The target is a DUF2247 family protein from Actinomycetes, or possibly one domain of it. Its site combines the N-terminal loop with helices and loops that present acidic and aromatic side chains.

Target sequence: MSEDLVKFVLPAEFVLSRAAPTPHDLVYGYQRGWLDDEGAVRVAEAALSMGMNLPDAVEELALLLRDDRYRVAELIRAAAEELSASSAALPSENPPRLWLYLALDWVYEHRADFVEPLEVIEMLYADFDYPAEIEGLVRFMPPPPGEPASGSGIEQRWRSYLSRMAEAYSARRSS

The starting design is a 76-residue minibinder: MESFSAVVDARINGRTLRAAVEYDEDDGTLTMLAKDITDADLAQDFTLSFEHDGETETFRREADEPSPGRSARLRR

In silico complex, binder last:
């Protein structure tokens, strides 16, 4: 597998303001590089405080002290093994979909900091194996039926996508 | 050929790459995006071919065209 084209870390505060990541989401996000060591600990802490069923390694991760953060990679690997052995993702869980949403939301909120935000969308599209759900955000792909072909149409579809995902992931945080 | 878009397994320089492609019948161009296309690929002329609707389609790119990101523009 080739390395991902998009390489930036999402702050834990941003992630947690948008979603309540499960242990599957945490492992996926860390392994893809969306979370750094500090972020992984903070997300694990949030999962613990919400009363989620945690693999032993994720519970240990949530309790790590700052001086023990060199152990995060080892604990994530242990968590991945525990999750593979003992539990399947819930039917509503889709870790790639969560991280795609969070990445696109981050780029939108910080688009002034990117040289070419629309190029970052294209890279995310490729990195997540060309998901149909964001095809309308990619410059060279045809707009959805009844949608304008202009660049303002892409921004409107981007906002609409983010609103739909925000509603979906807000409902999960509340339940 | 009518405009189309698809995700294909494209053949480039003797290897196969997963790519998103869009053909615009109005200007006769194909735009492709492929995660695994390299700077070495983009530095040379190349032919891209793939299966679409039971036909092998072939497009050509000249190395002097701009190539933003992992994308390229090609013509029949």
């Amino acid at each position: 597998m080739s390395e991902d084209l998009v390489k930036f870390v999402l702050p834990a505060e941003f992630v947690l303001s948008r979603a309540a990541p499960t242990p599957h989401d945490l492992v996926y996000g860390y392994q893809r590089g969306w979370l750094d060591d500090e972020g992984a600990v903070r997300v694990a802490e949030a999962a613990l405080s919400m009363g989620m069923n945690l693999p032993d390694a994720v519970e240990e991760l949530a309790l790590l002290l700052r001086d023990d953060r060199y152990r995060v990679a080892e604990l994530i690997r242990a968590a991945a093994e525990e999750l593979s052995a003992s539990s399947a993702a819930l039917p509503s869980e889709n870790p790639p979909r969560l991280w795609l949403y969070l990445a696109l939301d981050w780029v939108y909120e910080h688009r002034a900091d990117f040289v070419e935000p629309l190029e970052v969308i294209e890279m995310l599209y490729a990195d997540f194996d060309y998901p149909a759900e964001i095809e309308g955000l990619v410059r060279f792909m045809p707009p959805p039926p009844g949608e304008p072909a202009s660049g303002s149409g892409i921004e409107q579809r981007w906002r609409s996508y983010l609103s739909r995902m925000a509603e979906a992931y807000s409902a999960r945080r509340s339940s | 050929m009518e405009s189309f878009s698809a995700v294909v397994d494209a053949r480039i320089n003797g290897r196969t790459l997963r790519a998103a492609v869009e053909y615009d019948e109005d200007d006769g161009t194909l735009t492709m995006l492929a995660k695994d296309i390299t700077d070495a690929d983009l530095a040379q002329d190349f032919t891209l071919s793939f299966e679409h609707d039971g036909e092998t389609e072939t497009f050509r790119r000249e190395a002097d065209e701009p190539s933003p990101g992992r994308s390229a523009r090609l013509r029949r």

The binder lays three strands across target Tyr125, Tyr130, Phe140 and Pro142, while its loops reach toward target Ser2, Asp4, Leu5 and Asp127. All structures and binding effects here are computed, not measured at the bench. Each step alters the reference, meaning the best design so far.

Step 1 swaps Val7→Met on the binder's first strand, where valine rests against target Tyr130. Predicted affinity decreases sharply, and valine stays. No reliable complex emerges, but a long, flexible methionine may fit poorly where a compact, strand-favoring residue meets the ring.

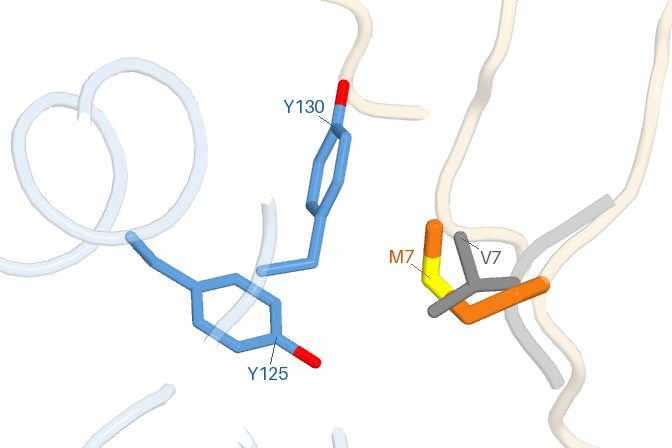
Val7→Met near target Tyr125 and Tyr130, with the old side chain gray, the new one orange and target residues blue. In every panel, a dashed line is a polar contact in that particular model; the discussion ignores those that don't recur across predictions.

Step 2 is Lys35→Arg. This loop lysine forms salt bridges with target Asp4 and Asp127, lies against Leu5 and Ala126, and has a backbone hydrogen bond with Tyr130. The variant is expected to be a weaker binder and is dropped. Its placement is uncertain; since the charge is preserved, arginine's broader tip is the likely problem.

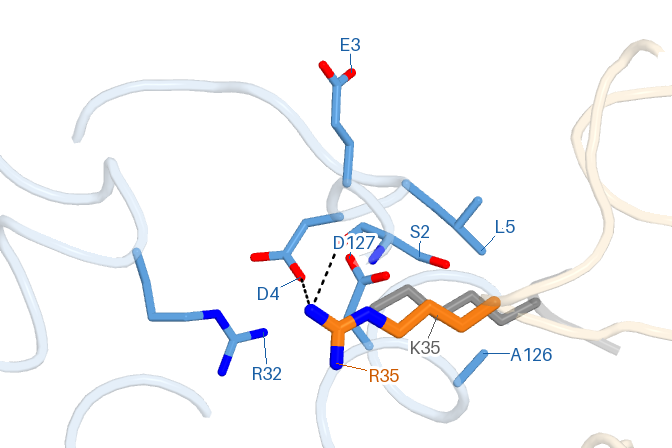
Lys35→Arg among target Ser2, Asp4, Leu5, Arg32 and Asp127.

Step 3 makes Arg18→Lys on the second strand, where arginine contacts target Tyr130 and shares a backbone hydrogen bond with it. Predicted affinity is essentially unchanged, so the reference stands. Lysine keeps both interactions and adds a salt bridge to target Asp129, suggesting that either positive side chain can serve.

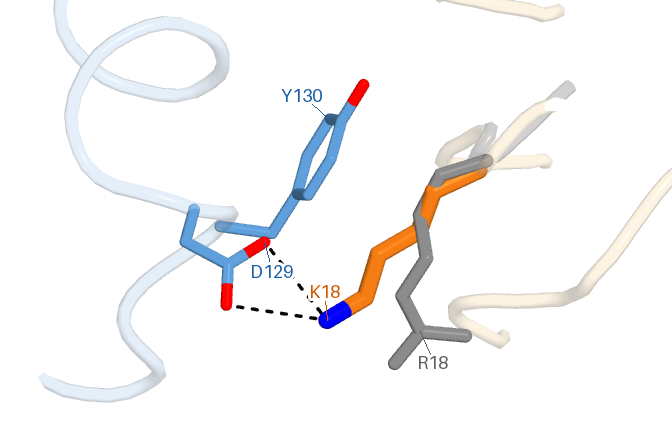
Arg18→Lys beside target Asp129 and Tyr130.

Step 4, Ser5→Asn, changes a first-strand residue touching target Pro142. Predicted affinity holds about level, and serine is retained. Asparagine loses the proline contact and only grazes target Glu135, so neither polar residue seems to contribute much.

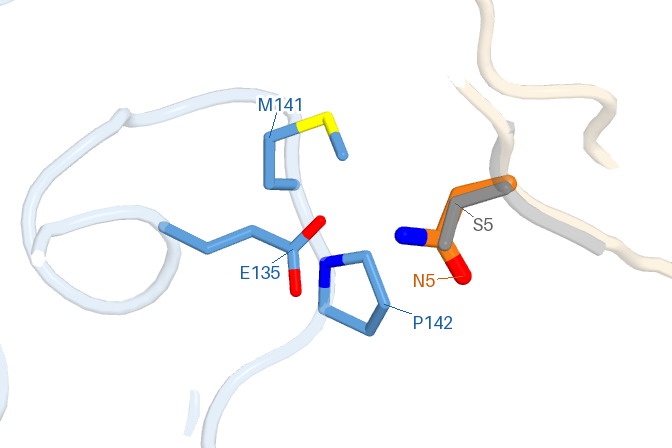
Ser5→Asn near target Glu135, Met141 and Pro142.

Step 5 swaps Arg70→Ile in a binder loop that leans on target Leu5. Predicted affinity increases, and this becomes the reference. Isoleucine touches the same leucine. A nonpolar side chain plausibly suits that neighbor better, though the contacts alone do not explain the gain.

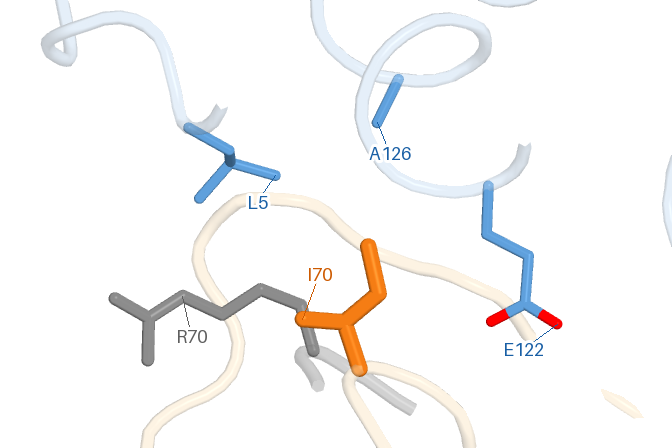
Arg70→Ile with target Leu5, Glu122 and Ala126.

Step 6 pairs Arg18→Val with Leu33→Asp. In the current reference, Arg18 bridges to target Asp129 as well as holding Tyr130, and third-strand Leu33 sits against target Glu122 and Phe140. The pair is expected to make a much weaker binder and is discarded. No dependable pose results. Losing the salt bridge could hurt, as could placing an acid beside a glutamate and an aromatic ring, but the effects cannot be separated.

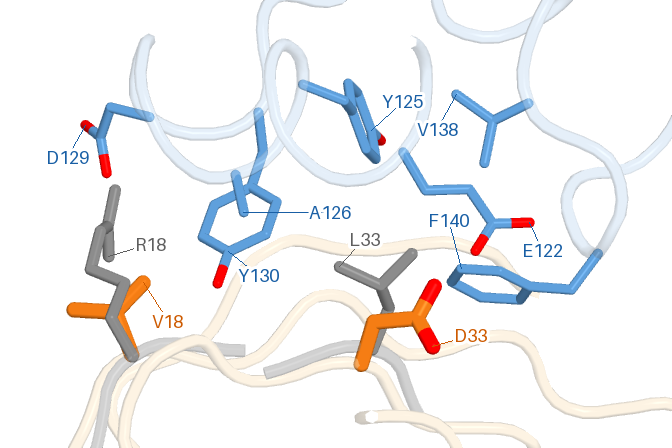
Arg18→Val and Leu33→Asp overlaid on the earlier pose, near target Glu122, Asp129, Tyr130 and Phe140.

Step 7 is Gly69→His, at a loop position that just brushes target Glu119. Predicted affinity hardly moves, and glycine stays. Histidine only skims target Glu119 and Glu122, as would fit a position on the rim of the interface.

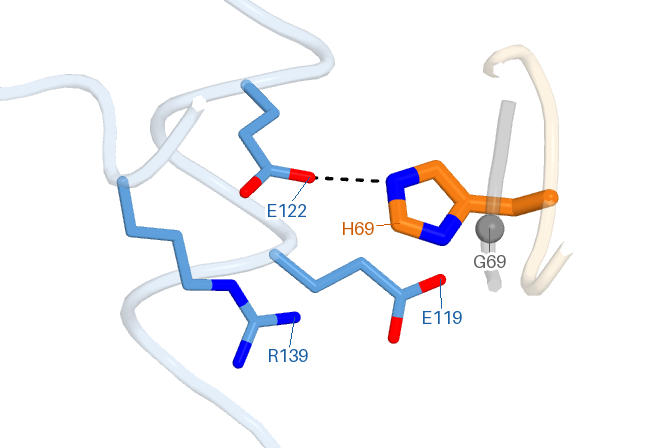
Gly69→His near target Glu119, Glu122 and Arg139.

Step 8 makes Asp36→Asn, replacing a loop residue hydrogen-bonded to target Ser2. Predicted affinity decreases, so the swap is set aside. Asparagine scarcely reaches Ser2, and binder Lys35 now lies close to the similarly charged target Arg32. The lost bond or the lost negative charge could be responsible.

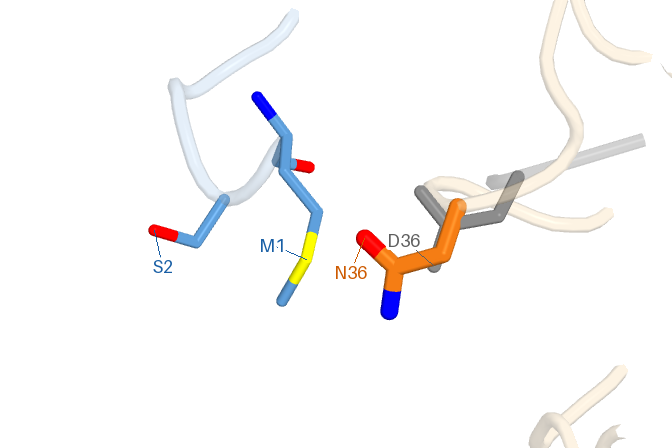
Asp36→Asn beside target Met1 and Ser2.

Step 9 repeats Lys35→Arg with Ile70 present, the lysine still bridging target Asp4 and Asp127. A large decrease in predicted affinity follows, and lysine remains. Arginine keeps both salt bridges and the target Leu5 contact, but loses the packing against Ala126 and Asp127 and the backbone bond with Tyr130. Charge pairing alone is apparently not enough.

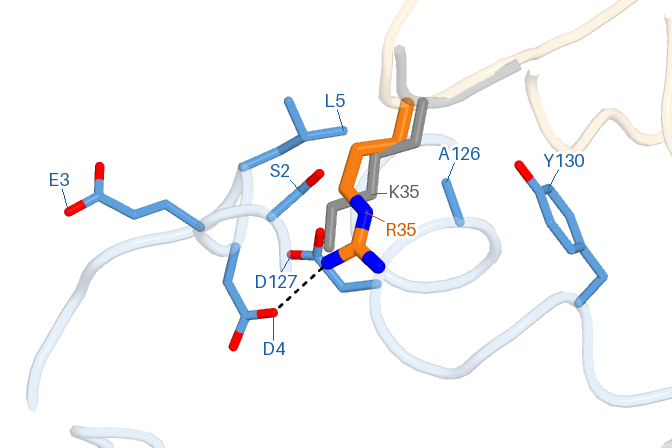
Lys35→Arg among target Asp4, Leu5, Ala126, Asp127 and Tyr130.

Step 10 combines Ala20→Glu with Lys35→Tyr. The second-strand alanine nestles against target Tyr125 and Tyr130, while the lysine pairs with the two target aspartates. This variant is expected to be a far weaker binder and is not kept. It cannot be placed reliably. Glutamate may crowd the rings with a charged group, and tyrosine cannot form lysine's salt bridges; either could explain the loss.

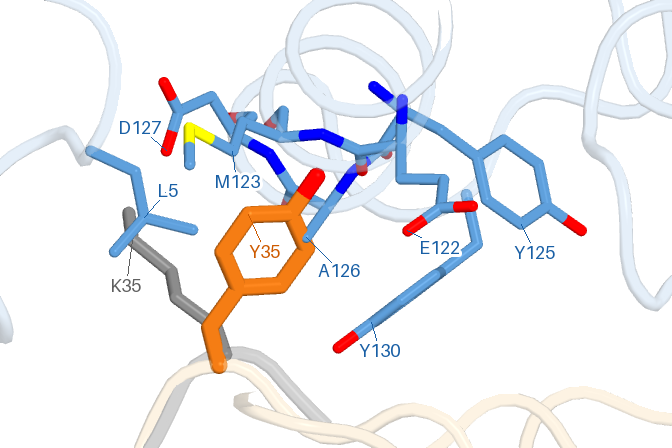
Lys35→Tyr overlaid on the earlier pose, near target Leu5, Tyr125, Ala126, Asp127 and Tyr130.

Step 11 swaps Lys35→Asn alone, at the position linking target Asp4, Asp127 and Tyr130. Predicted affinity decreases steeply, leaving the reference as it is. There is no trustworthy pose, but a short, neutral amide probably lacks both the reach and the charge to engage those aspartates.

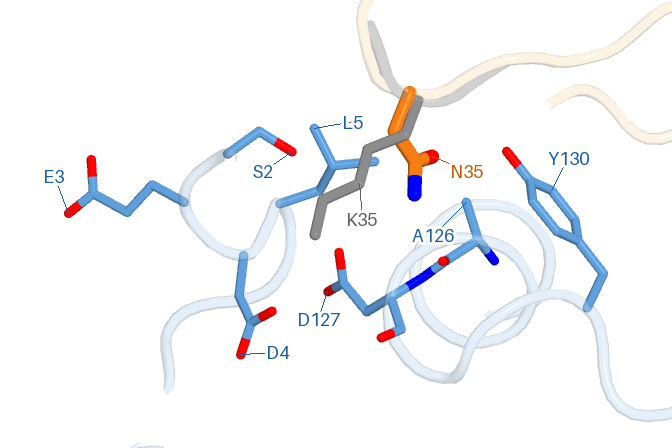
Lys35→Asn overlaid on the earlier pose, near target Asp4, Leu5, Asp127 and Tyr130.

Step 12 joins Arg18→Lys and Asp36→Asn, whose original residues engage target Asp129 and Tyr130, and target Ser2, respectively. The result is expected to be a weaker binder, and neither swap advances. Lys18 preserves its position's contacts, and Asn36 keeps the Ser2 bond this time. Binder Ser5 gains contacts with target Phe140 and Met141, but Ala20 leaves target Tyr125, and Lys35 nears target Arg32 while losing its Asp127 salt bridge and Tyr130 bond. The earlier single swaps point to Asn36. Because the Ser2 bond survives, aspartate's charge may be what matters, perhaps by positioning the neighboring lysine.

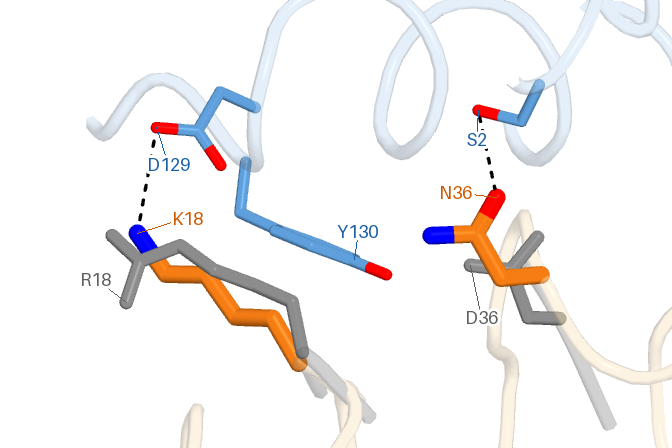
Arg18→Lys and Asp36→Asn with target Ser2, Asp129 and Tyr130.

Step 13 makes Ser5→Asn and Ala20→Asn. Serine only grazes target Glu135 and Met141 in this reference, while alanine meets target Tyr125 and Tyr130. Predicted affinity decreases greatly, and the pair is dropped. No credible complex is available to inspect. Asn5 alone was neutral earlier, so suspicion falls on Asn20, which may be too large or too polar for the space beside the rings.

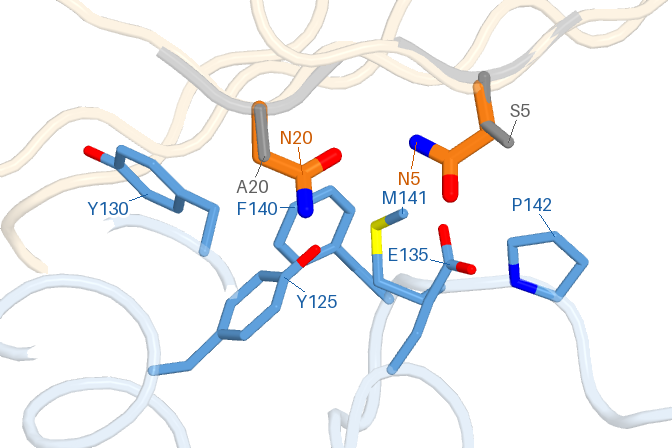
Ser5→Asn and Ala20→Asn overlaid on the earlier pose, near target Tyr125, Tyr130, Glu135 and Pro142.

Step 14 is Arg18→Met, at the residue holding target Asp129 and Tyr130. A much weaker binder is expected, so arginine stays. Methionine retains the packing and backbone bond with Tyr130 but cannot pair with Asp129, which argues that positive charge matters here.

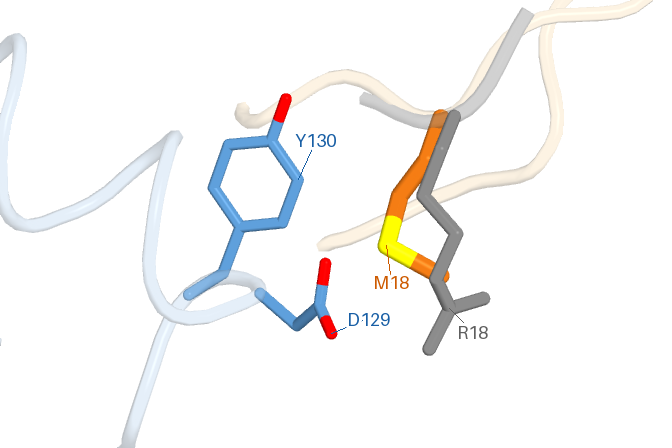
Arg18→Met beside target Asp129 and Tyr130.

Step 15 couples Ser5→Ala, at the light contact with target Glu135 and Met141, with Arg18→Lys, opposite target Asp129 and Tyr130. Predicted affinity increases, and both swaps enter the reference. Ala5 settles against target Met141 and Pro142, while Lys18 maintains the salt bridge and backbone bond. Binder Leu33 gains target Ala126, and Ile70 makes a backbone hydrogen bond with target Glu119. Binder Lys35 again approaches target Arg32, so that proximity seems tolerable. Lys18 alone was neutral on the starting design, making alanine's nonpolar packing a plausible contributor, though Ala5 is not tested separately.

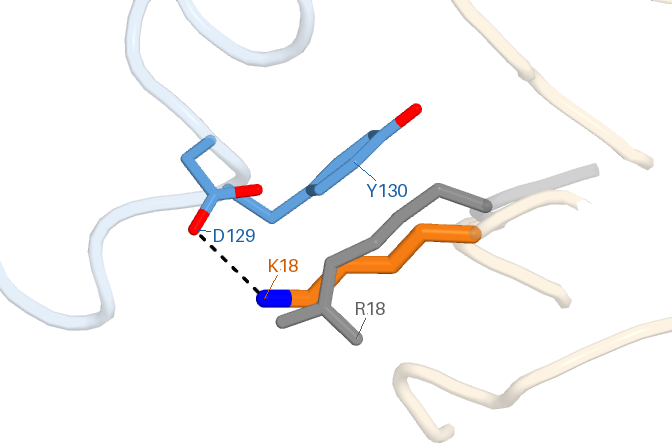
Arg18→Lys with target Asp129 and Tyr130.

Step 16 swaps Glu22→Tyr on the second strand, where glutamate lies against target Phe140. The variant is expected to be a stronger binder and becomes the reference. Tyrosine covers both Phe140 and Pro142 of the target, a nonpolar patch that likely suits a ring better than a carboxylate. The gain comes despite binder Ala5 and Ala20 losing contact with target Met141 and Phe140, respectively, and Ile70 losing its bond to target Glu119.

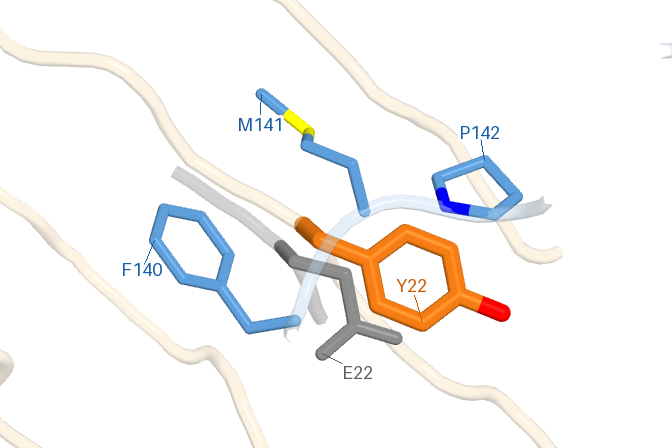
Glu22→Tyr near target Phe140, Met141 and Pro142.

The best design overall carries Ser5→Ala, Arg18→Lys, Glu22→Tyr and Arg70→Ile. It is expected to be a much stronger binder than the start, and its interface is modelled with confidence.

Final sequence: MESFAAVVDARINGRTLKAAVYYDEDDGTLTMLAKDITDADLAQDFTLSFEHDGETETFRREADEPSPGISARLRR

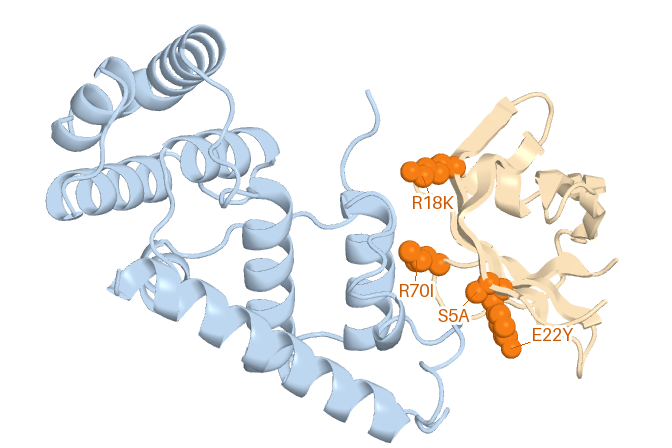
The whole final complex, with the target pale blue, the binder pale orange and side chains that differ from the start as orange spheres.

The predictions favor a binder that meets this target's aspartates with positive charge and its rings with nonpolar surface. Binder position 35 wants lysine, which links target Asp4, Asp127 and Tyr130, with aspartate beside it at 36. Position 18 accepts lysine or arginine opposite target Asp129. Compact Val7 and Ala20 suit the target's tyrosines, while Ala5, Tyr22 and Leu33 cover the patch around target Phe140 and Pro142. Isoleucine is preferred over arginine at 70, where it ends up against target Glu119, Glu122 and Met123. The predictions discourage replacing Lys35 even with arginine, removing the charge at 18 or 36, and putting methionine at 7. Larger polar residues at 20 and an acid at 33 also look unfavorable, although that evidence comes only from paired swaps.